Scientist: The surface our nanobody covers is a patch of strands and loops, rich in glutamates, on a Rieske domain-containing protein from Crocinitomicaceae.

The target is: MFSDKTKKYRLADSREAFLHDFPATNELAKNFPFGEVLFVKKEKEIYAFINKCPHQGQKMQGCTIENERVMCPVHNYKFSTETGRGHGLYLDFYPLEENEDGFFLCRTYFSWFGE

The starting nanobody is: QVQLVESGGGLVQAGDSLRLSCAASGRTSNIKAVAWFRQAPGKEREFVAAINWITGSTYYADSVRGRFTISKDNAKNTVNLRMNSLKSEDTAIYYCAAYVRYSFVPRKDPDSYKYWGQGTQVTVSS

Predicted complex (target, then binder):
């Protein structure tokens, strides 16, 4: 059976330290080896997803998050914040984790050898 | 679309141990974390412990660290809370709650959790 592998990317020493850098727009883009990720702060929540709409590859800055959906600002495609799915497409979301070592972005992918 | 059912509550003496279980059913693949909260009479619901459904990482309130252990049984889709060295101040209704969104939220805030069980009473007499 395949099992998932999780790679953690350090964002900051803590959630509070990470939030210190957010601009008034409540959006922050950062580059990773797998692509650019958009971080969006809404109320008490922080979302992280690939900064590339699966429709035509547009940047996601200016998106709206309402009713458990992220809406792409260009063509208004909506993707579930629970599953990443919408309109037959998939927007890649990334879980975030805070622990005693810091605040991390988590990326999960399949591995034949990692159970 | 996730159902949570707590069990294992009861009346015990100070110093005793008790094990609570939270059984999850329905769309359990959407769960990202499970937490235990408790509410004593006249108080607000407070965070007790949480487990990350994906990584297995655990988190505890300071008042229970070292006495309580949260764990996950993947085969049964259950989360257990083993409570040792119980004190009268642990008396409360204990609730399990599930977080299902791809976002980071304060784990100690009850508003972060979409699904809740009905609760199980724990009473610790001195």
């Amino acid at each position: 059976m395949f099992s998932d592998k999780t790679k953690k990317y350090r964002l900051a020493d803590s959630r509070e330290a990470f939030l210190h850098d957010f601009p008034a727009t409540n959006e922050l883009a950062k580059n990773f080896p797998f692509g650019e990720v958009l971080f969006v702060k809404k109320e008490k929540e922080i979302y992280a997803f690939i900064n590339k709409c699966p429709h035509q590859g547009q940047k996601m800055q200016g998106c709206t998050i309402e009713n458990e959906r992220v809406m792409c600002p260009v063509h208004n495609y909506k993707f579930s914040t629970e599953t990443g799915r919408g309109h037959g497409l998939y927007l890649d979301f990334y879980p975030l984790e805070e622990n005693e070592d810091g605040f991390f972005l988590c990326r999960t992918y399949f591995s034949w050898f990692g159970e | 679309q996730v159902q949570l059912v707590e069990s294992g509550g009861g009346l015990v003496q100070a110093g005793d141990s008790l094990r609570l279980s939270c059984a999850a059913s329905g769309r359990t693949s959407n769960i990202k974390a499970v937490a235990w909260f408790r509410q004593a009479p006249g108080k607000e619901r407070e965070f007790v412990a949480a487990i990350n459904w994906i990584t297995g990482s655990t988190y505890y309130a300071d008042s229970v660290r070292g006495r309580f252990t949260i764990s996950k049984d993947n085969a049964k889709n259950t989360v257990n809370l083993r409570m040792n060295s119980l004190k009268s101040e642990d008396t409360a209704i204990y609730y399990c709650a599930a977080y299902v969104r791809y976002s980071f939220v304060p784990r100690k805030d009850p508003d972060s959790y979409k699904y809740w069980g009905q609760g199980t009473q724990v009473t610790v007499s001195s």

Colleague: The structures are computed rather than measured, as is every verdict on whether a mutation strengthens, weakens or maintains binding. Numbering runs sequentially along each chain, not by an antibody scheme.

Scientist: The first trial makes V34I and R107L in the binder. V34 has no steady target contact, while R107 in CDR3 hydrogen-bonds to the backbone of target E98. What happens?

Colleague: Predicted binding is stronger, so both carry forward. Neither new residue makes steady contact. Binder T55 now rests against target E97, and binder S103 loses its hydrogen bond to target E45. These contacts don't explain the gain.

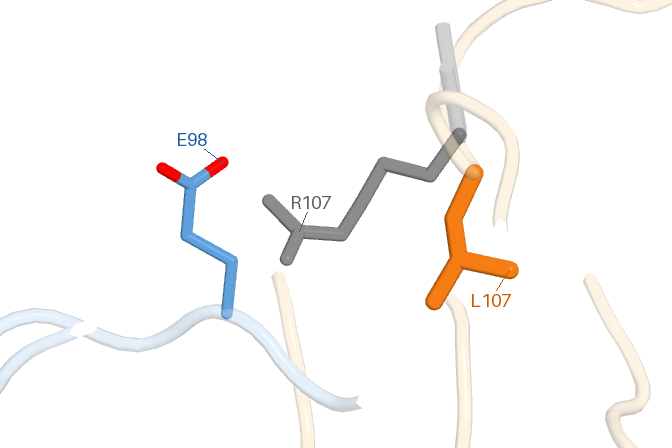
R107L beside target E98, with the old side chain gray, the new one orange and the target blue. The close-ups each come from a single predicted structure, whose polar contacts are dashed; the text goes by what most predictions agree on, which may be fewer bonds.

Scientist: Each trial builds on the best design so far. What about N52R with K114N? N52 grazes target E97, and K114 forms salt bridges with target E68 and E82.

Colleague: That is a far poorer predicted binder, with no reliable placement on the target. Losing two salt bridges could be responsible, as could crowding by arginine.

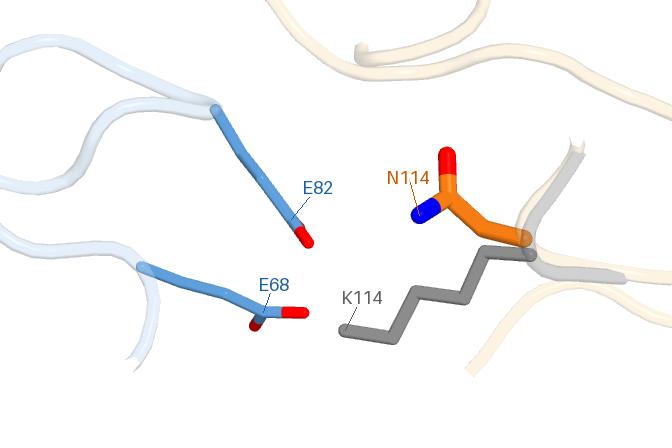
K114N overlaid on the earlier pose, with target E68 and E82.

Scientist: And V100P with D109S, both in CDR3? V100 lies against target E82, and D109 pairs with target K44.

Colleague: Predicted binding is much weaker, and the pose is uncertain. Proline may distort the loop, while serine gives up a charge pair.

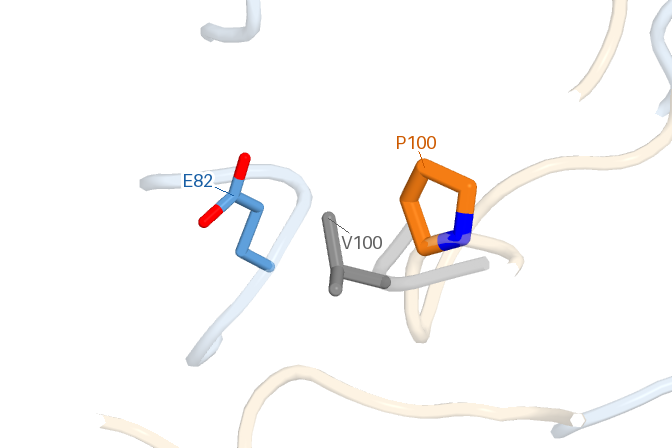
V100P overlaid on the earlier pose, with target E82.

Scientist: Next come F104R and D109Q. F104 nestles among target R15, L96, E97, E98 and F103, its backbone hydrogen-bonded to that of target I46. D109 has its salt bridge.

Colleague: The result is a much poorer predicted binder, without a trustworthy pose. Arginine probably suits that partly hydrophobic pocket badly, though position 109 also loses its charge.

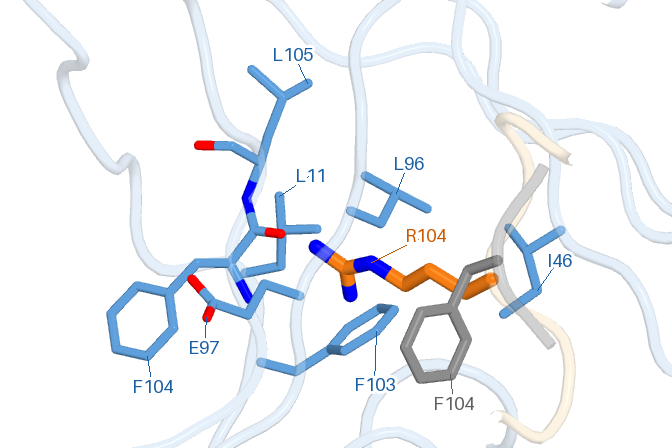
Binder F104R overlaid on the earlier pose, near target I46, L96, E97 and F103.

Scientist: How about N30R and Y59S? N30 in CDR1 brushes target E82 and T83. Y59 in CDR2 hydrogen-bonds to target E97 and the E98 backbone.

Colleague: Predicted binding is weaker. R30 gains a salt bridge to target E82 and touches T83, but S59 has no steady contact. Losing the tyrosine's bonds may outweigh the new charge pair.

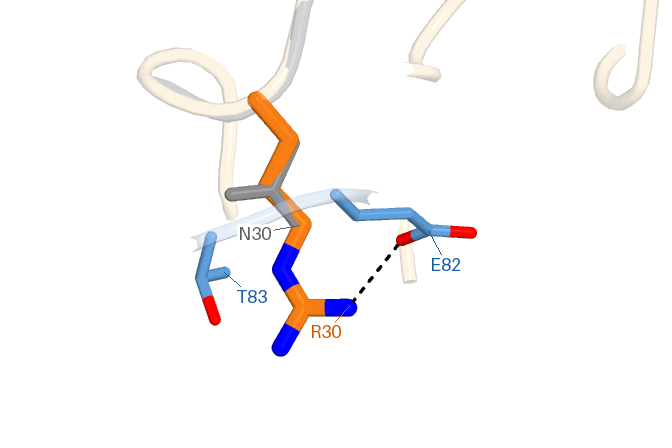
N30R with target E82 and T83.

Scientist: Suppose Y59Q and F104L replace that same tyrosine and the pocket phenylalanine?

Colleague: Predicted binding is far weaker, and no convincing pose emerges. Leucine stays hydrophobic and glutamine can hydrogen-bond, so the size and shape of either ring may matter.

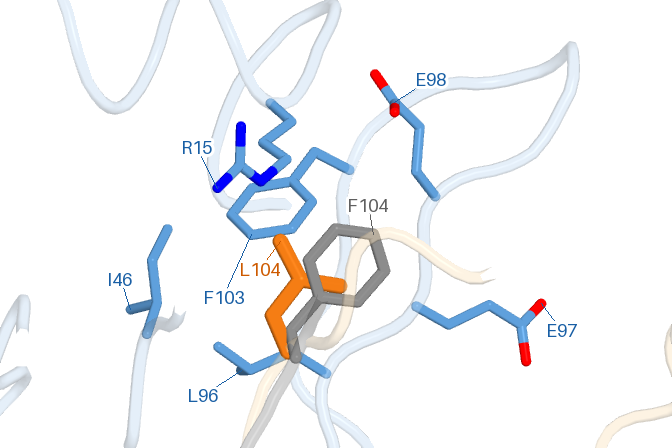
F104L among target R15, I46, L96, E97, E98 and F103.

Scientist: What of S57Q with Y102G? S57 hydrogen-bonds to target E97. Y102 makes a backbone-to-backbone bond with target T81 and lies across E82, T83, F93 and P95.

Colleague: It is a far poorer predicted binder that cannot be placed confidently. Glycine removes a broad packing surface and may loosen CDR3, although the longer glutamine could contribute.

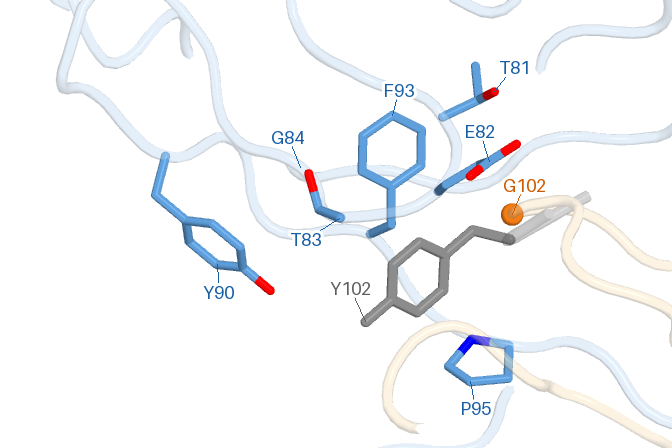
Y102G overlaid on the earlier pose, near target T81, E82, T83, F93 and P95.

Scientist: Then S57N and S103T? S57 has that bond to target E97, and S103 sits against target E45 and Y47.

Colleague: Predicted binding is much weaker, with the pose in doubt. Both side chains grow, so perhaps one site has little spare room.

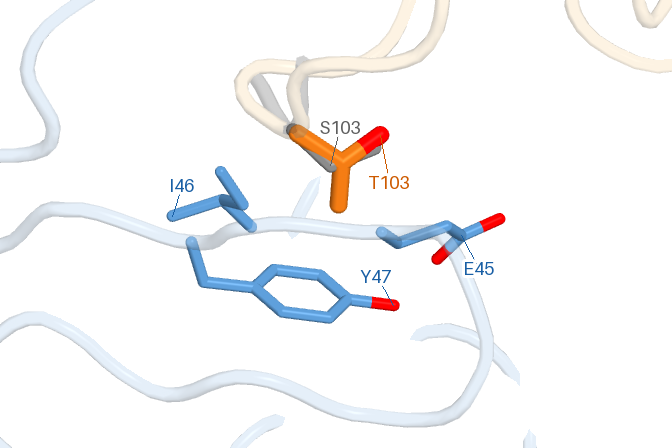
S103T with target E45, I46 and Y47.

Scientist: Within CDR2, what do I54V and Y59M do? I54 touches target P95, and Y59 bonds to target E97 and E98.

Colleague: They give a much poorer predicted binder, again lacking a dependable pose. Methionine has no hydroxyl and valine has less reach than isoleucine, and either could loosen this edge.

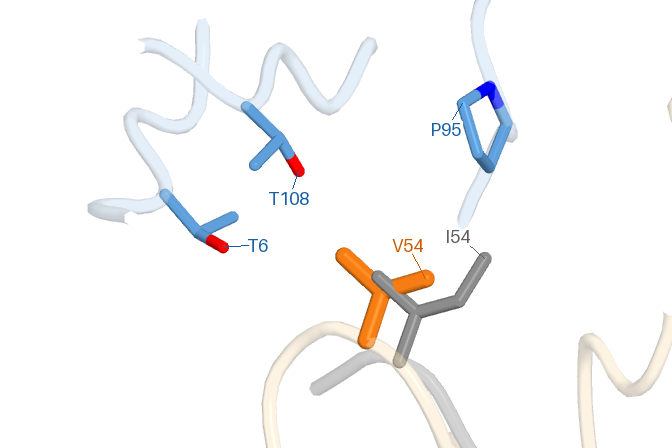
I54V with target T6, P95 and T108.

Scientist: Now N52T and S103G, where N52 skims target E97 and S103 meets target E45 and Y47?

Colleague: Predicted binding is stronger, making this the best design so far. T52 presses against target E97 and hydrogen-bonds to it, while binder Y59 loses its own bond there. G103 only grazes target I46 and Y47. Threonine may hold the glutamate better, or glycine may let CDR3 settle, but their effects aren't separated.

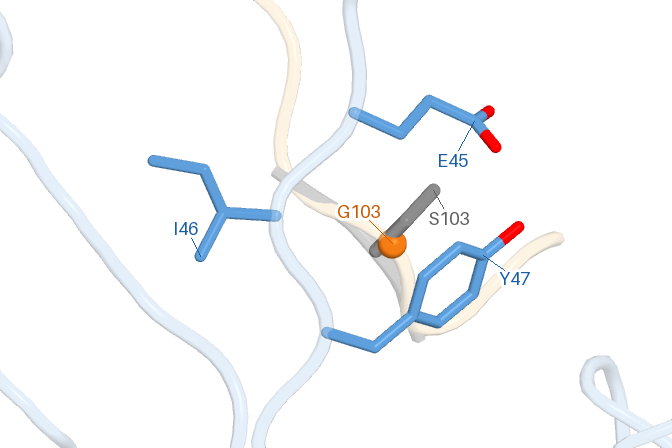
S103G with target E45, I46 and Y47.

Scientist: What follows from R101K and F104M? R101 forms a salt bridge with target E45, and F104 fills its pocket.

Colleague: A poorer predicted binder. K101 keeps the bridge. M104 keeps the backbone bond but packs only against target L96, so reduced pocket contact is a plausible cause.

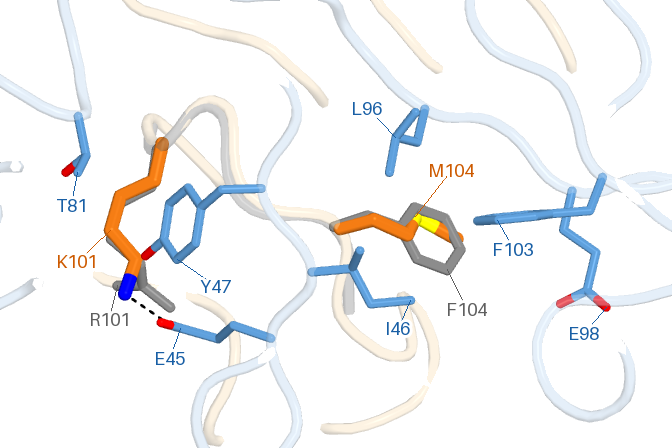
F104M and R101K near target E45, I46, L96 and F103.

Scientist: And Y102E with V105Q? Y102 covers target E82, T83, F93 and P95, while V105 leans on target K44 and E45.

Colleague: Predicted binding is far weaker, with no credible pose. The new glutamate may be repelled by target E82, and both mutations could sacrifice packing.

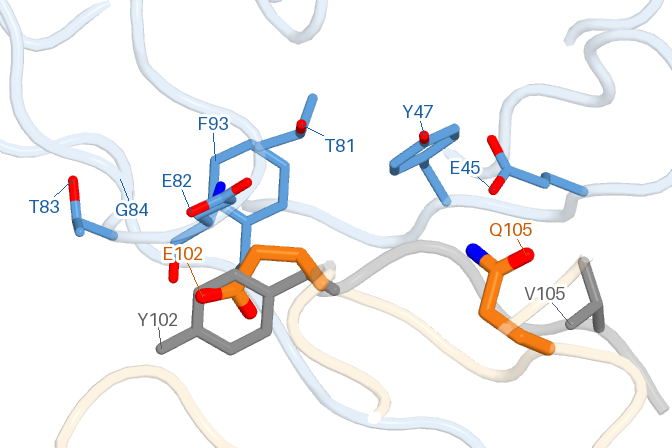
Y102E and V105Q overlaid on the earlier pose, near target E45, E82, T83 and F93.

Scientist: Y99H and P110E change CDR3 residues with no steady target contact. How do they fare?

Colleague: They make a better predicted binder, and both are kept. Neither gains a steady contact, but binder N30 now hydrogen-bonds to target E82, and binder F104 touches target E98. An indirect effect on loop shape is possible.

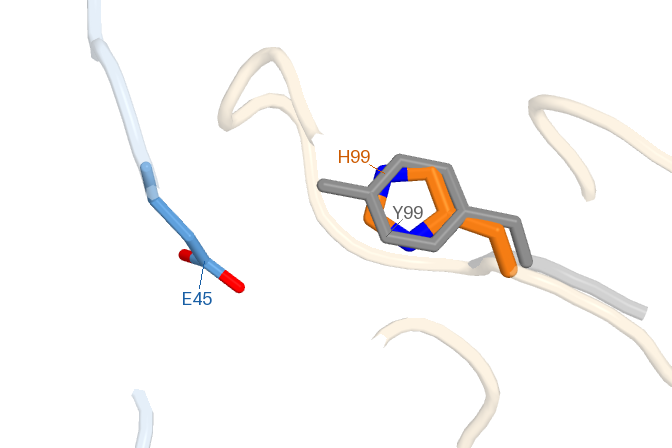
Y99H with target E45.

Scientist: What about T52N and Y102I? T52 bonds to target E97, and Y102 still spans its patch from target T81 to P95.

Colleague: Predicted binding is much weaker. N52 scarcely reaches target E97. I102 keeps the backbone bond and most packing partners, but misses target P95. Either loss may matter, and binder N30 also loses its bond.

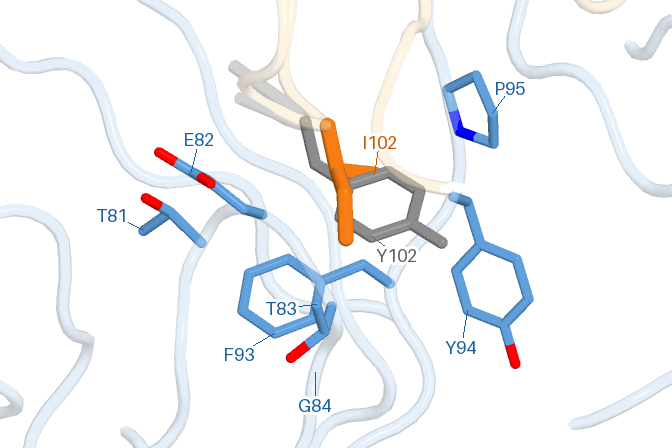
Y102I near target T81, E82, T83, F93 and P95.

Scientist: Consider P106Q and S112A. P106 lightly touches target K44, and S112 has no steady partner.

Colleague: Predicted binding is stronger, so both join the best design so far. Q106 just brushes target R15, E16 and E98, A112 makes no steady contact, and binder V105 leaves target E45. The contacts offer no clear explanation.

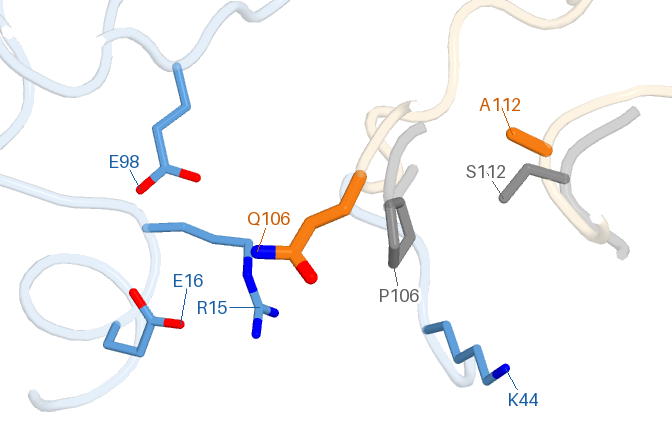
P106Q and S112A with target R15, E16, K44 and E98.

Scientist: And Y59W with F104V? Y59 bonds to the backbone of target E98, and F104 contacts target R15, I46, L96, E97, E98 and F103.

Colleague: This is a poorer predicted binder. W59 trades the bond for packing, V104 reaches only target I46, L96 and F103, and binder S57 loses its bond to target E97. New contacts from binder I54 and T55 apparently don't compensate.

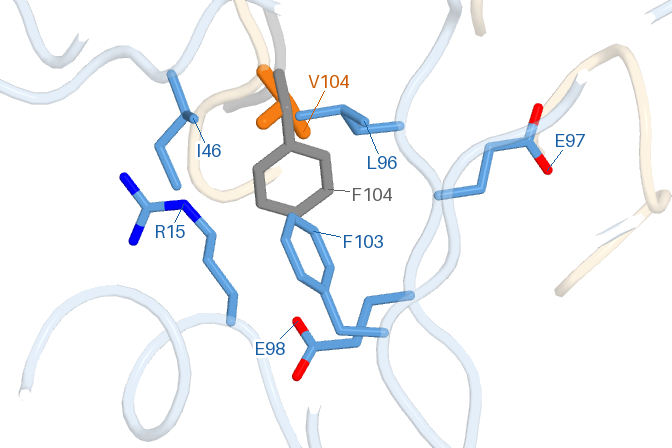
F104V among target R15, I46, L96, E97, E98 and F103.

Scientist: Which design is best overall?

Colleague: The one carrying V34I, N52T, Y99H, S103G, P106Q, R107L, P110E and S112A. It is a far better predicted binder than the start, with a confidently modelled interface.

Its sequence is: QVQLVESGGGLVQAGDSLRLSCAASGRTSNIKAIAWFRQAPGKEREFVAAITWITGSTYYADSVRGRFTISKDNAKNTVNLRMNSLKSEDTAIYYCAAHVRYGFVQLKDEDAYKYWGQGTQVTVSS

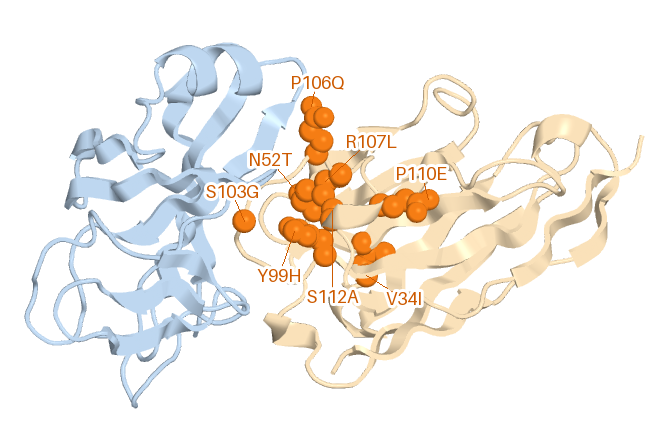
The final complex, with the target pale blue, the binder pale orange and side chains differing from the start as orange spheres.

Scientist: So what does this target want from a binder?

Colleague: The predictions favor two CDR3 aromatics anchored by backbone hydrogen bonds: Y102 over target E82, T83, F93 and P95, and F104 in the pocket around target I46, L96 and F103. Complementary charges surround them, with binder R101 facing target E45, binder K114 facing target E68 and E82, and binder D109 and D111 facing target K44.

In CDR2, they favor small hydroxyl side chains at 52, 55 and 57 around target E97, plus tyrosine at 59 reaching the target's E98 backbone. Glycine suits binder position 103 alongside T52.

They disfavor the variants that replace the aromatics at 59, 102 or 104, neutralize 109 or 114, enlarge 57 or 103, or put proline at 100. Because mutations come in pairs throughout, each single-position preference remains an inference.